Q: The target is the anti-sigma factor antagonist from Rubrobacteraceae, with this sequence: MDLHTAPKFQGAVERAAENESVGAVVVDLEEVAFMDSTALSSLMRSKDTLDQRGISLRLAAPSRAVERIFSVTGFQDYFDIFPSREAAIPA

The starting nanobody, numbered sequentially rather than by an antibody scheme, is: QVQLVESGGGLVQAGGSLRLSCAASGSISSRTTWGWYRQAPGKQRELVAAIGSRGSTVYADSVKGRFTISRDNAKNTVYLQMNSLKPGDTAVYYCNLYQRRGPSYAYYWGQGTQVTVSS

Backbone model:
């Protein structure tokens, strides 16, 4: 796993999934500077795992560089991406 | 509704090749992501490969350099070319389609196709 914050990401995903009061896991991407194919594969696997449990994976606050990666790859059509952590929290 | 039909699975000797195909019927948007997943007995389903709406690909580490995912948008079909097959690749392979339509999305799964790699 080659995300800048991969250990924090994986731990946050697991803890947030156990707190299902809102049916969502919010992954804060604010400090993620780069995203490669390994990171994208990990996010897709996490989304698949959470979807099997009825829990949405939400990605928050991507940097300009990471947003460009999603746009160029077309994976913004797969992930639920929000401009801020606050916007990603379900009502 | 979208229906997915896989084909191309079978029995092959180690070192051999197979090409899986998965065709979608029904209403398909342009905002689609295709994936191939596999599940061996007693194991969790794992992502093998995916291809985004603009053709970019991701692969599991265990298959990089051996497998190639591609898509044909005109035929609403995704392919998985599997080369240098190993017994550890034995599994049921599922194609998956994720599509968005406005704020809505849906996952669709095929019924799976068996791939068995003999030593």
């Amino acid at each position: 796993m080659d995300l800048h914050t991969a250990p924090k990401f994986q731990g946050a995903v697991e803890r947030a999934a156990e707190n299902e009061s809102v049916g969502a896991v919010v992954v804060d991407l604010e400090e993620v500077a780069f995203m490669d194919s390994t990171a994208l594969s990990s996010l897709m696997r996490s989304k698949d795992t959470l979807d099997q449990r009825g829990i949405s994976l939400r990605l928050a606050a991507p940097s300009r560089a990471v947003e460009r990666i999603f746009s160029v790859t077309g994976f913004q059509d797969y992930f639920d991406i929000f401009p801020s952590r606050e916007a990603a929290i379900p009502a | 509704q979208v229906q997915l039909v896989e084909s191309g699975g079978g029995l092959v000797q180690a070192g051999g090749s197979l090409r899986l195909s998965c065709a979608a019927s029904g209403s398909i948007s342009s905002r689609t992501t295709w994936g191939w997943y596999r599940q061996a007995p007693g194991k969790q389903r794992e992502l093998v490969a995916a291809i985004g709406s603009r053709g970019s690909t991701v692969y599991a580490d265990s298959v990089k350099g051996r497998f190639t995912i591609s898509r044909d948008n005109a035929k609403n079909t995704v392919y998985l070319q599997m080369n240098s097959l190993k017994p550890g690749d034995t599994a049921v392979y599922y194609c998956n389609l994720y599509q968005r339509r406005g704020p809505s999305y849906a996952y669709y799964w095929g019924q799976g196709t068996q791939v068995t790699v003999s030593s």

A: Every structure and every effect on binding described here is computed, not measured.

Q: The first trial is R31Q+S56N. Arg31 in CDR1 forms a salt bridge with the target's Asp77, and Ser56 in CDR2 rests against its Thr73. What happens?

A: The pair is strongly disfavored by the calculation, which finds no reliable binding pose. Losing the positive charge or enlarging residue 56 could be responsible, but the two cannot be separated.

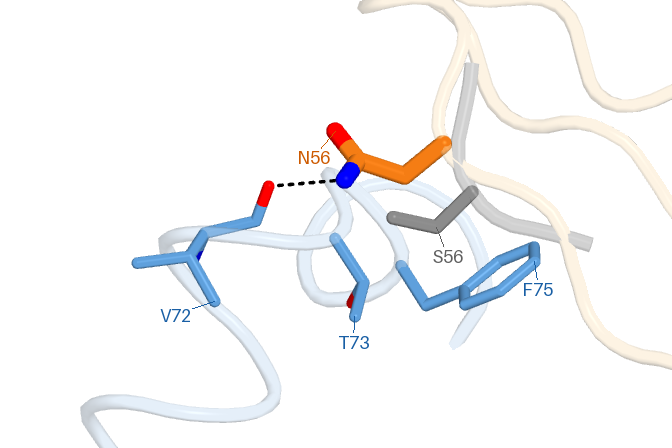
S56N is shown near Val72, Thr73 and Phe75, with the old side chain gray, the new one orange and target residues blue. The close-ups each come from a single predicted structure, whose polar contacts are dashed; a bond that most other predictions lack is treated as absent in the text.

Q: What about R54G? Arg54 in CDR2 lies against the target's Thr73 and Gly74 and hydrogen-bonds to its Ser71 backbone.

A: This variant is less likely to bind, by the model. Gly54 makes a backbone-to-backbone hydrogen bond with Thr73, and the binder's Tyr98 gains contact with the target's Asp77. Those gains probably cannot offset the lost packing and a more flexible loop.

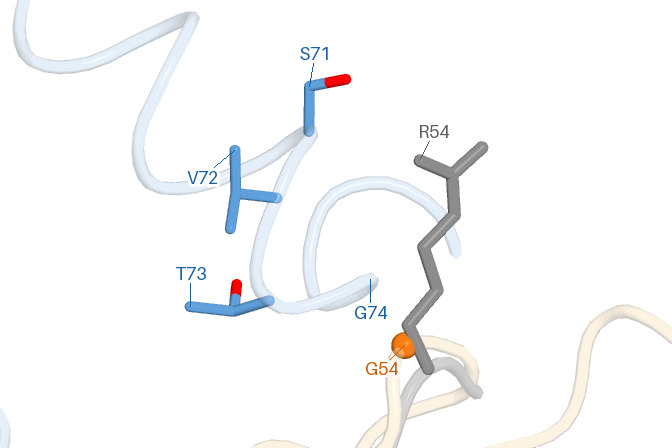
R54G is shown beside target residues Ser71 to Gly74.

Q: And T33K, where Thr33 in CDR1 touches the target's Phe75 and Tyr78?

A: It is predicted to destabilize the complex severely, and no credible pose emerges. A long, charged side chain probably fits poorly against these aromatic rings.

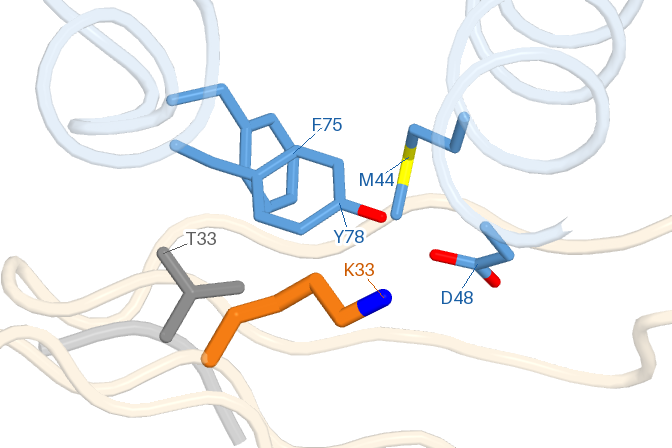
T33K is shown with the target's Met44, Asp48, Phe75 and Tyr78.

Q: Ser53 in CDR2 hydrogen-bonds to the target's Asp77 and Gly74 backbone. What does S53G do?

A: It is predicted to diminish binding sharply. Gly53 only grazes the target's Thr73 and Gly74. The binder also loses Arg31's packing on Asp77, Arg54's on Thr73 and Tyr98's hydrogen bond to the Tyr78 backbone, suggesting that the serine hydroxyl steadies the surrounding interface.

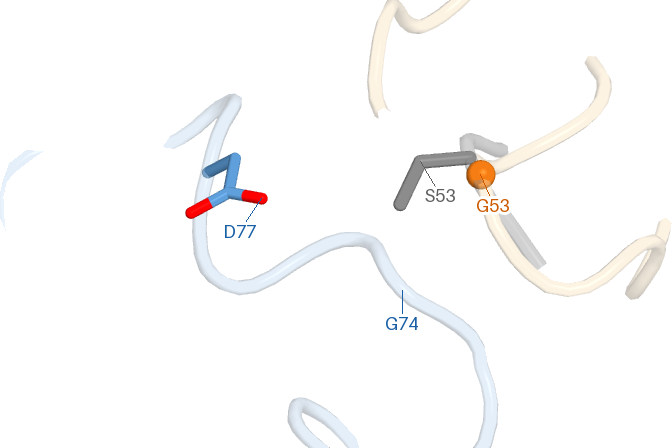
S53G is shown with the target's Gly74 and Asp77.

Q: R31E+S56Q again replaces the arginine paired with the target's Asp77 and the serine on its Thr73. How does it fare?

A: The model finds it far less likely to bind and cannot place it with confidence. Glutamate could repel Asp77 and glutamine could crowd Thr73, though neither change is tested alone.

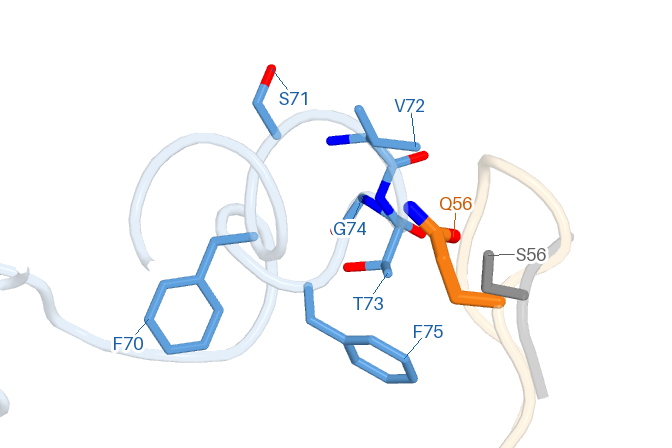
S56Q is shown near target residues Phe70 to Phe75, with the variant laid onto the earlier design's pose.

Q: Tyr105 in CDR3 has no consistent contact with the target. What comes of Y105K?

A: It is predicted to boost binding, and the variant becomes the parent sequence. Lys105 forms a salt bridge with the target's Asp80. That added attraction seems to outweigh the loss of the hydrogen bond from the binder's Tyr98 to the target's Tyr78 backbone.

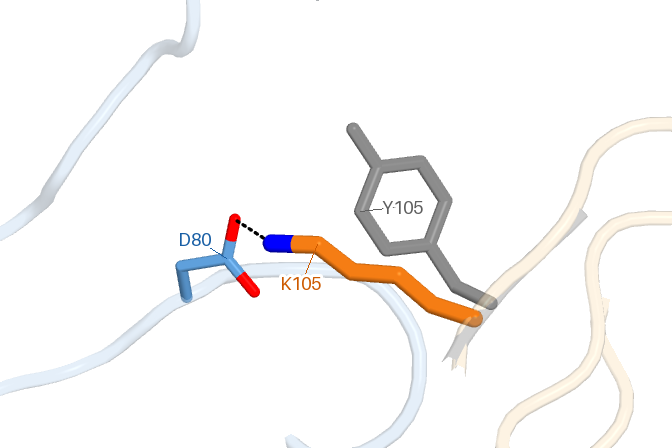
Y105K is shown with the target's Asp80.

Q: What does S53G do with Lys105 in place? Here Ser53 bonds to the target's Gly74 backbone and both bonds to and presses against Asp77.

A: The calculation disfavors it. Gly53 keeps no lasting target contact, so the hydroxyl's bonds appear to matter in this background too.

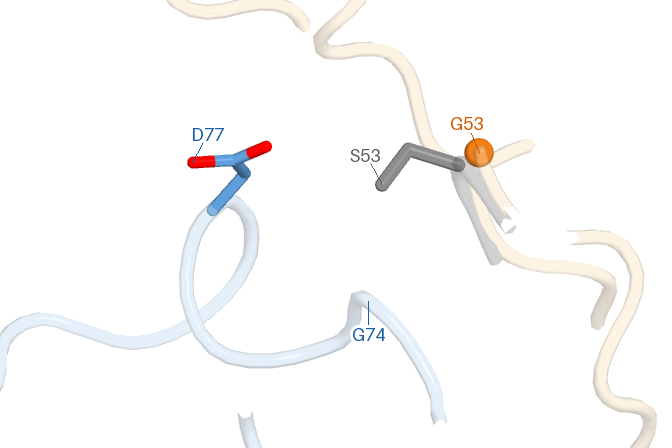
S53G is shown beside the target's Gly74 and Asp77.

Q: Next is Y98I+K105H, both in CDR3. Tyr98 lies against the target's Lys47 and Tyr78, while Lys105 pairs with its Asp80.

A: A large drop in binding is predicted, with no dependable pose. Isoleucine lacks the broad aromatic face, and histidine is shorter than lysine and mostly uncharged. Either loss might explain the result.

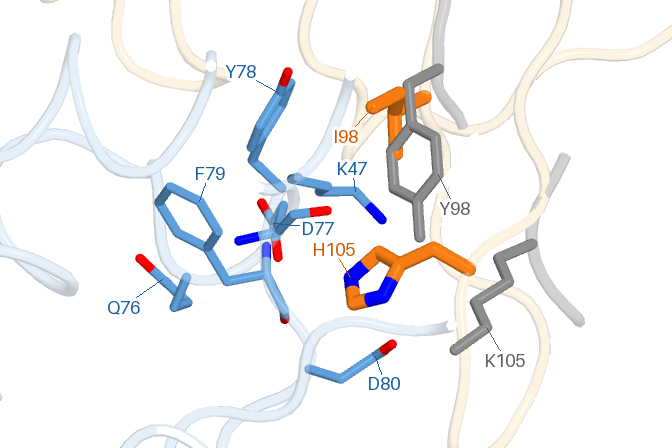
Y98I+K105H is shown with the target's Lys47 and residues Gln76 to Asp80.

Q: Gly52 in CDR2 just brushes the target's Thr73 and Phe75. What is the effect of G52A?

A: It is predicted to stabilize the complex and joins the parent sequence. Ala52 nestles against the target's Gly74 and Phe75. Its methyl group probably fills a small gap and may also stiffen the loop.

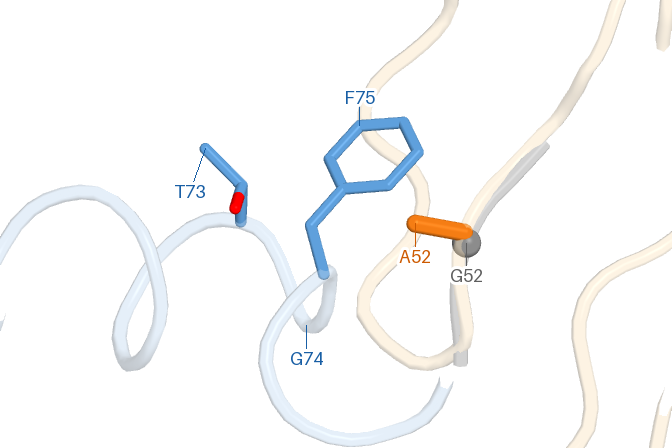
G52A is shown with the target's Thr73, Gly74 and Phe75.

Q: How about A50G+S56A in CDR2, where Ala50 contacts the target's Met44 and Ser56 its Thr73?

A: The calculation favors the pair, so both enter the parent sequence. Gly50 hardly reaches Met44, Ala56 keeps the Thr73 contact, and the binder's Val58 gains packing against the target's Leu40. Trimming these side chains may let the loop settle better, but neither change can be credited individually.

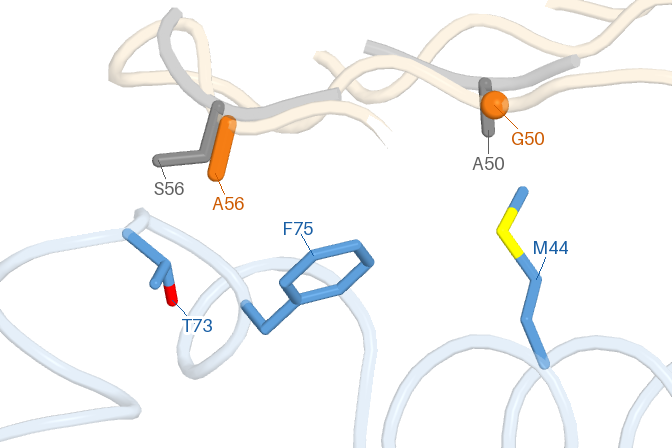
A50G+S56A is shown with the target's Met44, Thr73 and Phe75.

Q: S53Y puts a ring where serine bonds to the target's Gly74 and Asp77. What follows?

A: Binding is predicted to diminish. Tyr53 touches both residues but hydrogen-bonds to neither. The binder's Arg54 trades its Val72 contact and Thr73 backbone bond for a bond to the target's Ser71 backbone, and Arg31 stops packing on Asp77. Bulk seems a poor substitute for a well-placed hydroxyl.

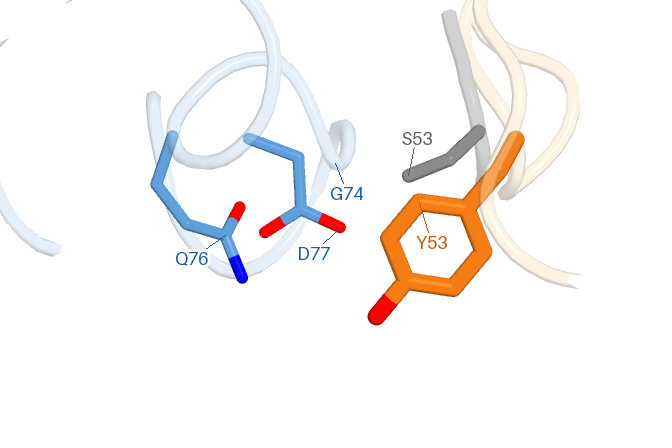
S53Y is shown with the target's Gly74, Gln76 and Asp77.

Q: And A52N, replacing the alanine against the target's Gly74 and Phe75?

A: The complex is predicted to be greatly destabilized. Asn52 still touches Phe75 and bonds to the target's Thr73 backbone, and the binder's Leu47, Arg54 and Val58 gain contacts. However, its Ser53 loses both hydrogen bonds and its packing on Asp77. The larger side chain probably pushes that neighbor out of place.

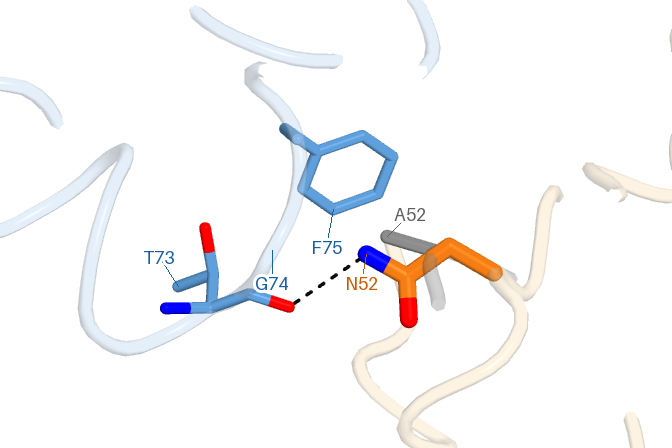
A52N is shown with the target's Thr73, Gly74 and Phe75.

Q: Thr57 in CDR2 only skims the target's Ser37. What does T57D do?

A: Predicted binding is about unchanged, and the parent sequence stays. Asp57 is just as peripheral, which may explain the tolerance. A new hydrogen bond from the binder's Lys64 to the target's Thr38 brings no evident benefit.

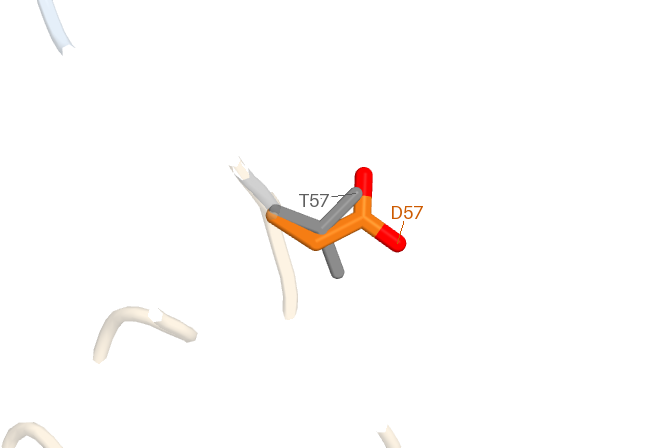
T57D is shown with no target residue close enough to be drawn.

Q: What of S53T+Y98W? Ser53 bonds to the target's Gly74 and Asp77, and Tyr98 rests on its Lys47 and Tyr78.

A: By the model, this variant is less likely to bind. Thr53 keeps only the Asp77 bond. Trp98 retains the packing and adds bonds to the Asp77 and Tyr78 backbones, while the binder loses Arg100's bond to Tyr78 and Arg54's contact with the target's Val72. The missing Gly74 bond fits the other results at position 53, but tryptophan may also contribute.

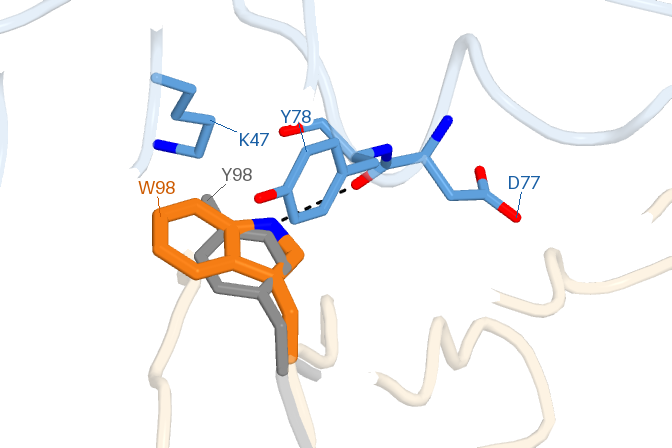
Y98W is shown with the target's Lys47, Asp77 and Tyr78.

Q: Arg31 both packs against and forms a salt bridge with the target's Asp77. How does R31K compare?

A: The calculation rates it about level, so it is not adopted. Lys31 keeps the packing without the salt bridge, and the binder's Arg100 loses its bond to the target's Tyr78 backbone. That salt bridge looks dispensable, though a nearby positive charge may still help.

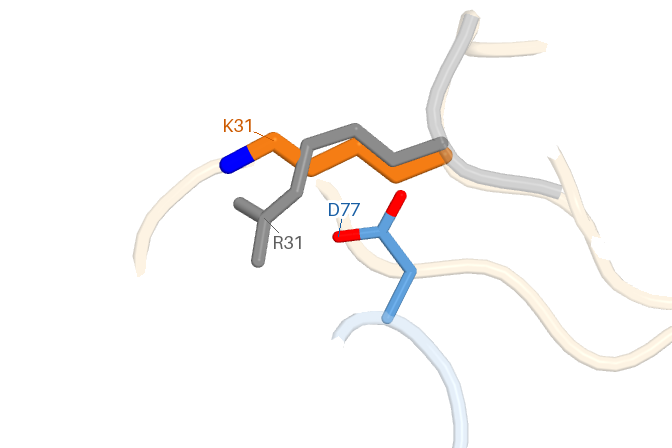
R31K is shown with the target's Asp77.

Q: Arg54 now lies along the target's Val72, Thr73 and Gly74, with a backbone-to-backbone bond to Thr73. What about R54Q?

A: It is about as likely to bind, by the model, and the parent sequence stands. Gln54 preserves all those contacts, suggesting that the charge is unnecessary.

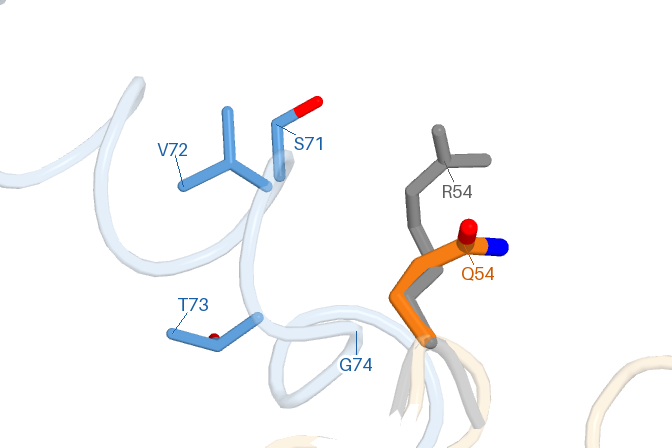
R54Q is shown beside target residues Ser71 to Gly74.

Q: What happens with T33A, given that Thr33 now sits against the target's Tyr78?

A: It is predicted to destabilize the complex. Ala33 still touches Tyr78, so the contacts offer no clear explanation. Together with the lysine result, it hints that threonine's intermediate size suits the site.

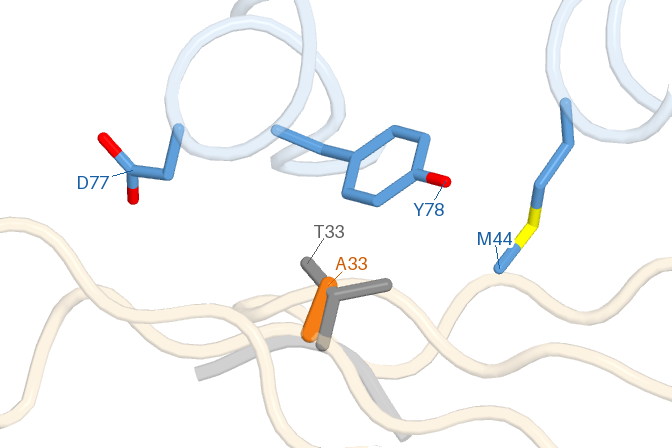
T33A is shown with the target's Met44, Asp77 and Tyr78.

Q: And R54L, replacing the arginine along the target's Val72 to Gly74?

A: Predicted binding hardly moves, so arginine stays. Leu54 keeps the same packing and backbone bond. With glutamine tolerated and glycine disfavored, having a side chain here seems to matter more than its polarity.

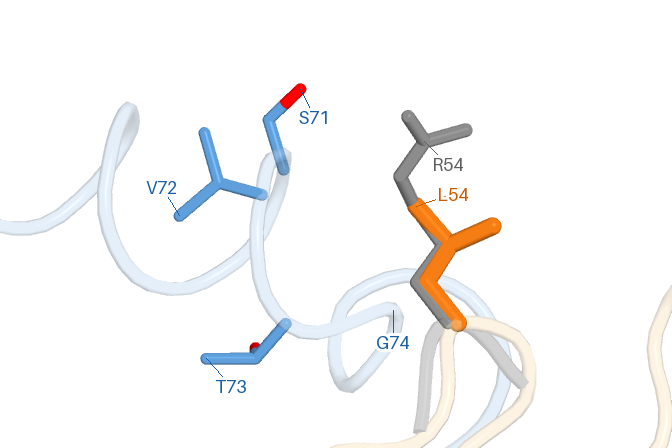
R54L is shown beside target residues Ser71 to Gly74.

Q: Which design is best overall?

A: The one carrying A50G+G52A+S56A+Y105K. The model finds it far more likely to bind than the starting nanobody and is confident of its interface. Its sequence is: QVQLVESGGGLVQAGGSLRLSCAASGSISSRTTWGWYRQAPGKQRELVAGIASRGATVYADSVKGRFTISRDNAKNTVYLQMNSLKPGDTAVYYCNLYQRRGPSKAYYWGQGTQVTVSS

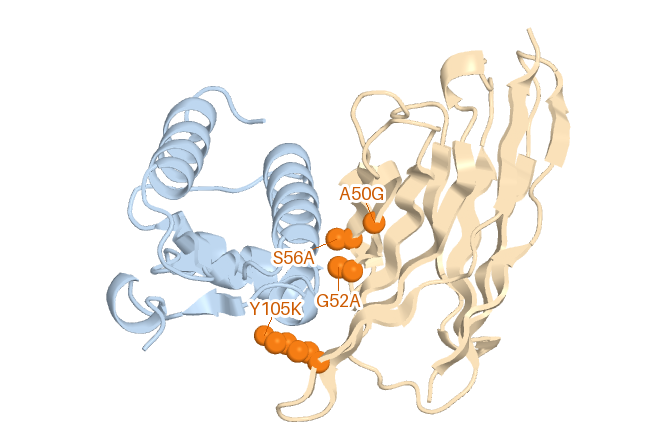
The whole final complex is shown with the target pale blue, the binder pale orange and the side chains that differ from the start as orange spheres.

Q: What does this target want from a binder?

A: The predictions favor a close fit of CDR2 along the target's Val72 to Asp77. That means alanine at binder position 52, serine at 53 for its two hydrogen bonds, and arginine, glutamine or leucine at 54. Small residues at 50 and 56 are favored as a pair.

They also favor positive charge facing the target's Asp77 and Asp80, supplied by the binder's Arg100, Lys105 and arginine or lysine at 31. Its Thr33 and Tyr98 cover the target's Tyr78. Its Tyr37, Arg45, Leu47, Val58 and Tyr107 meet the helical face from the target's Leu40 to Gln52, although no trial changes them.

The calculations argue against asparagine at 52, glycine or tyrosine at 53, glycine at 54, and lysine or alanine at 33. The disfavored pairs also suggest caution about removing the positive charge at 31 or 105, enlarging 56 or replacing Tyr98. New contacts do not appear to pay when they cost Ser53 its hydrogen bonds.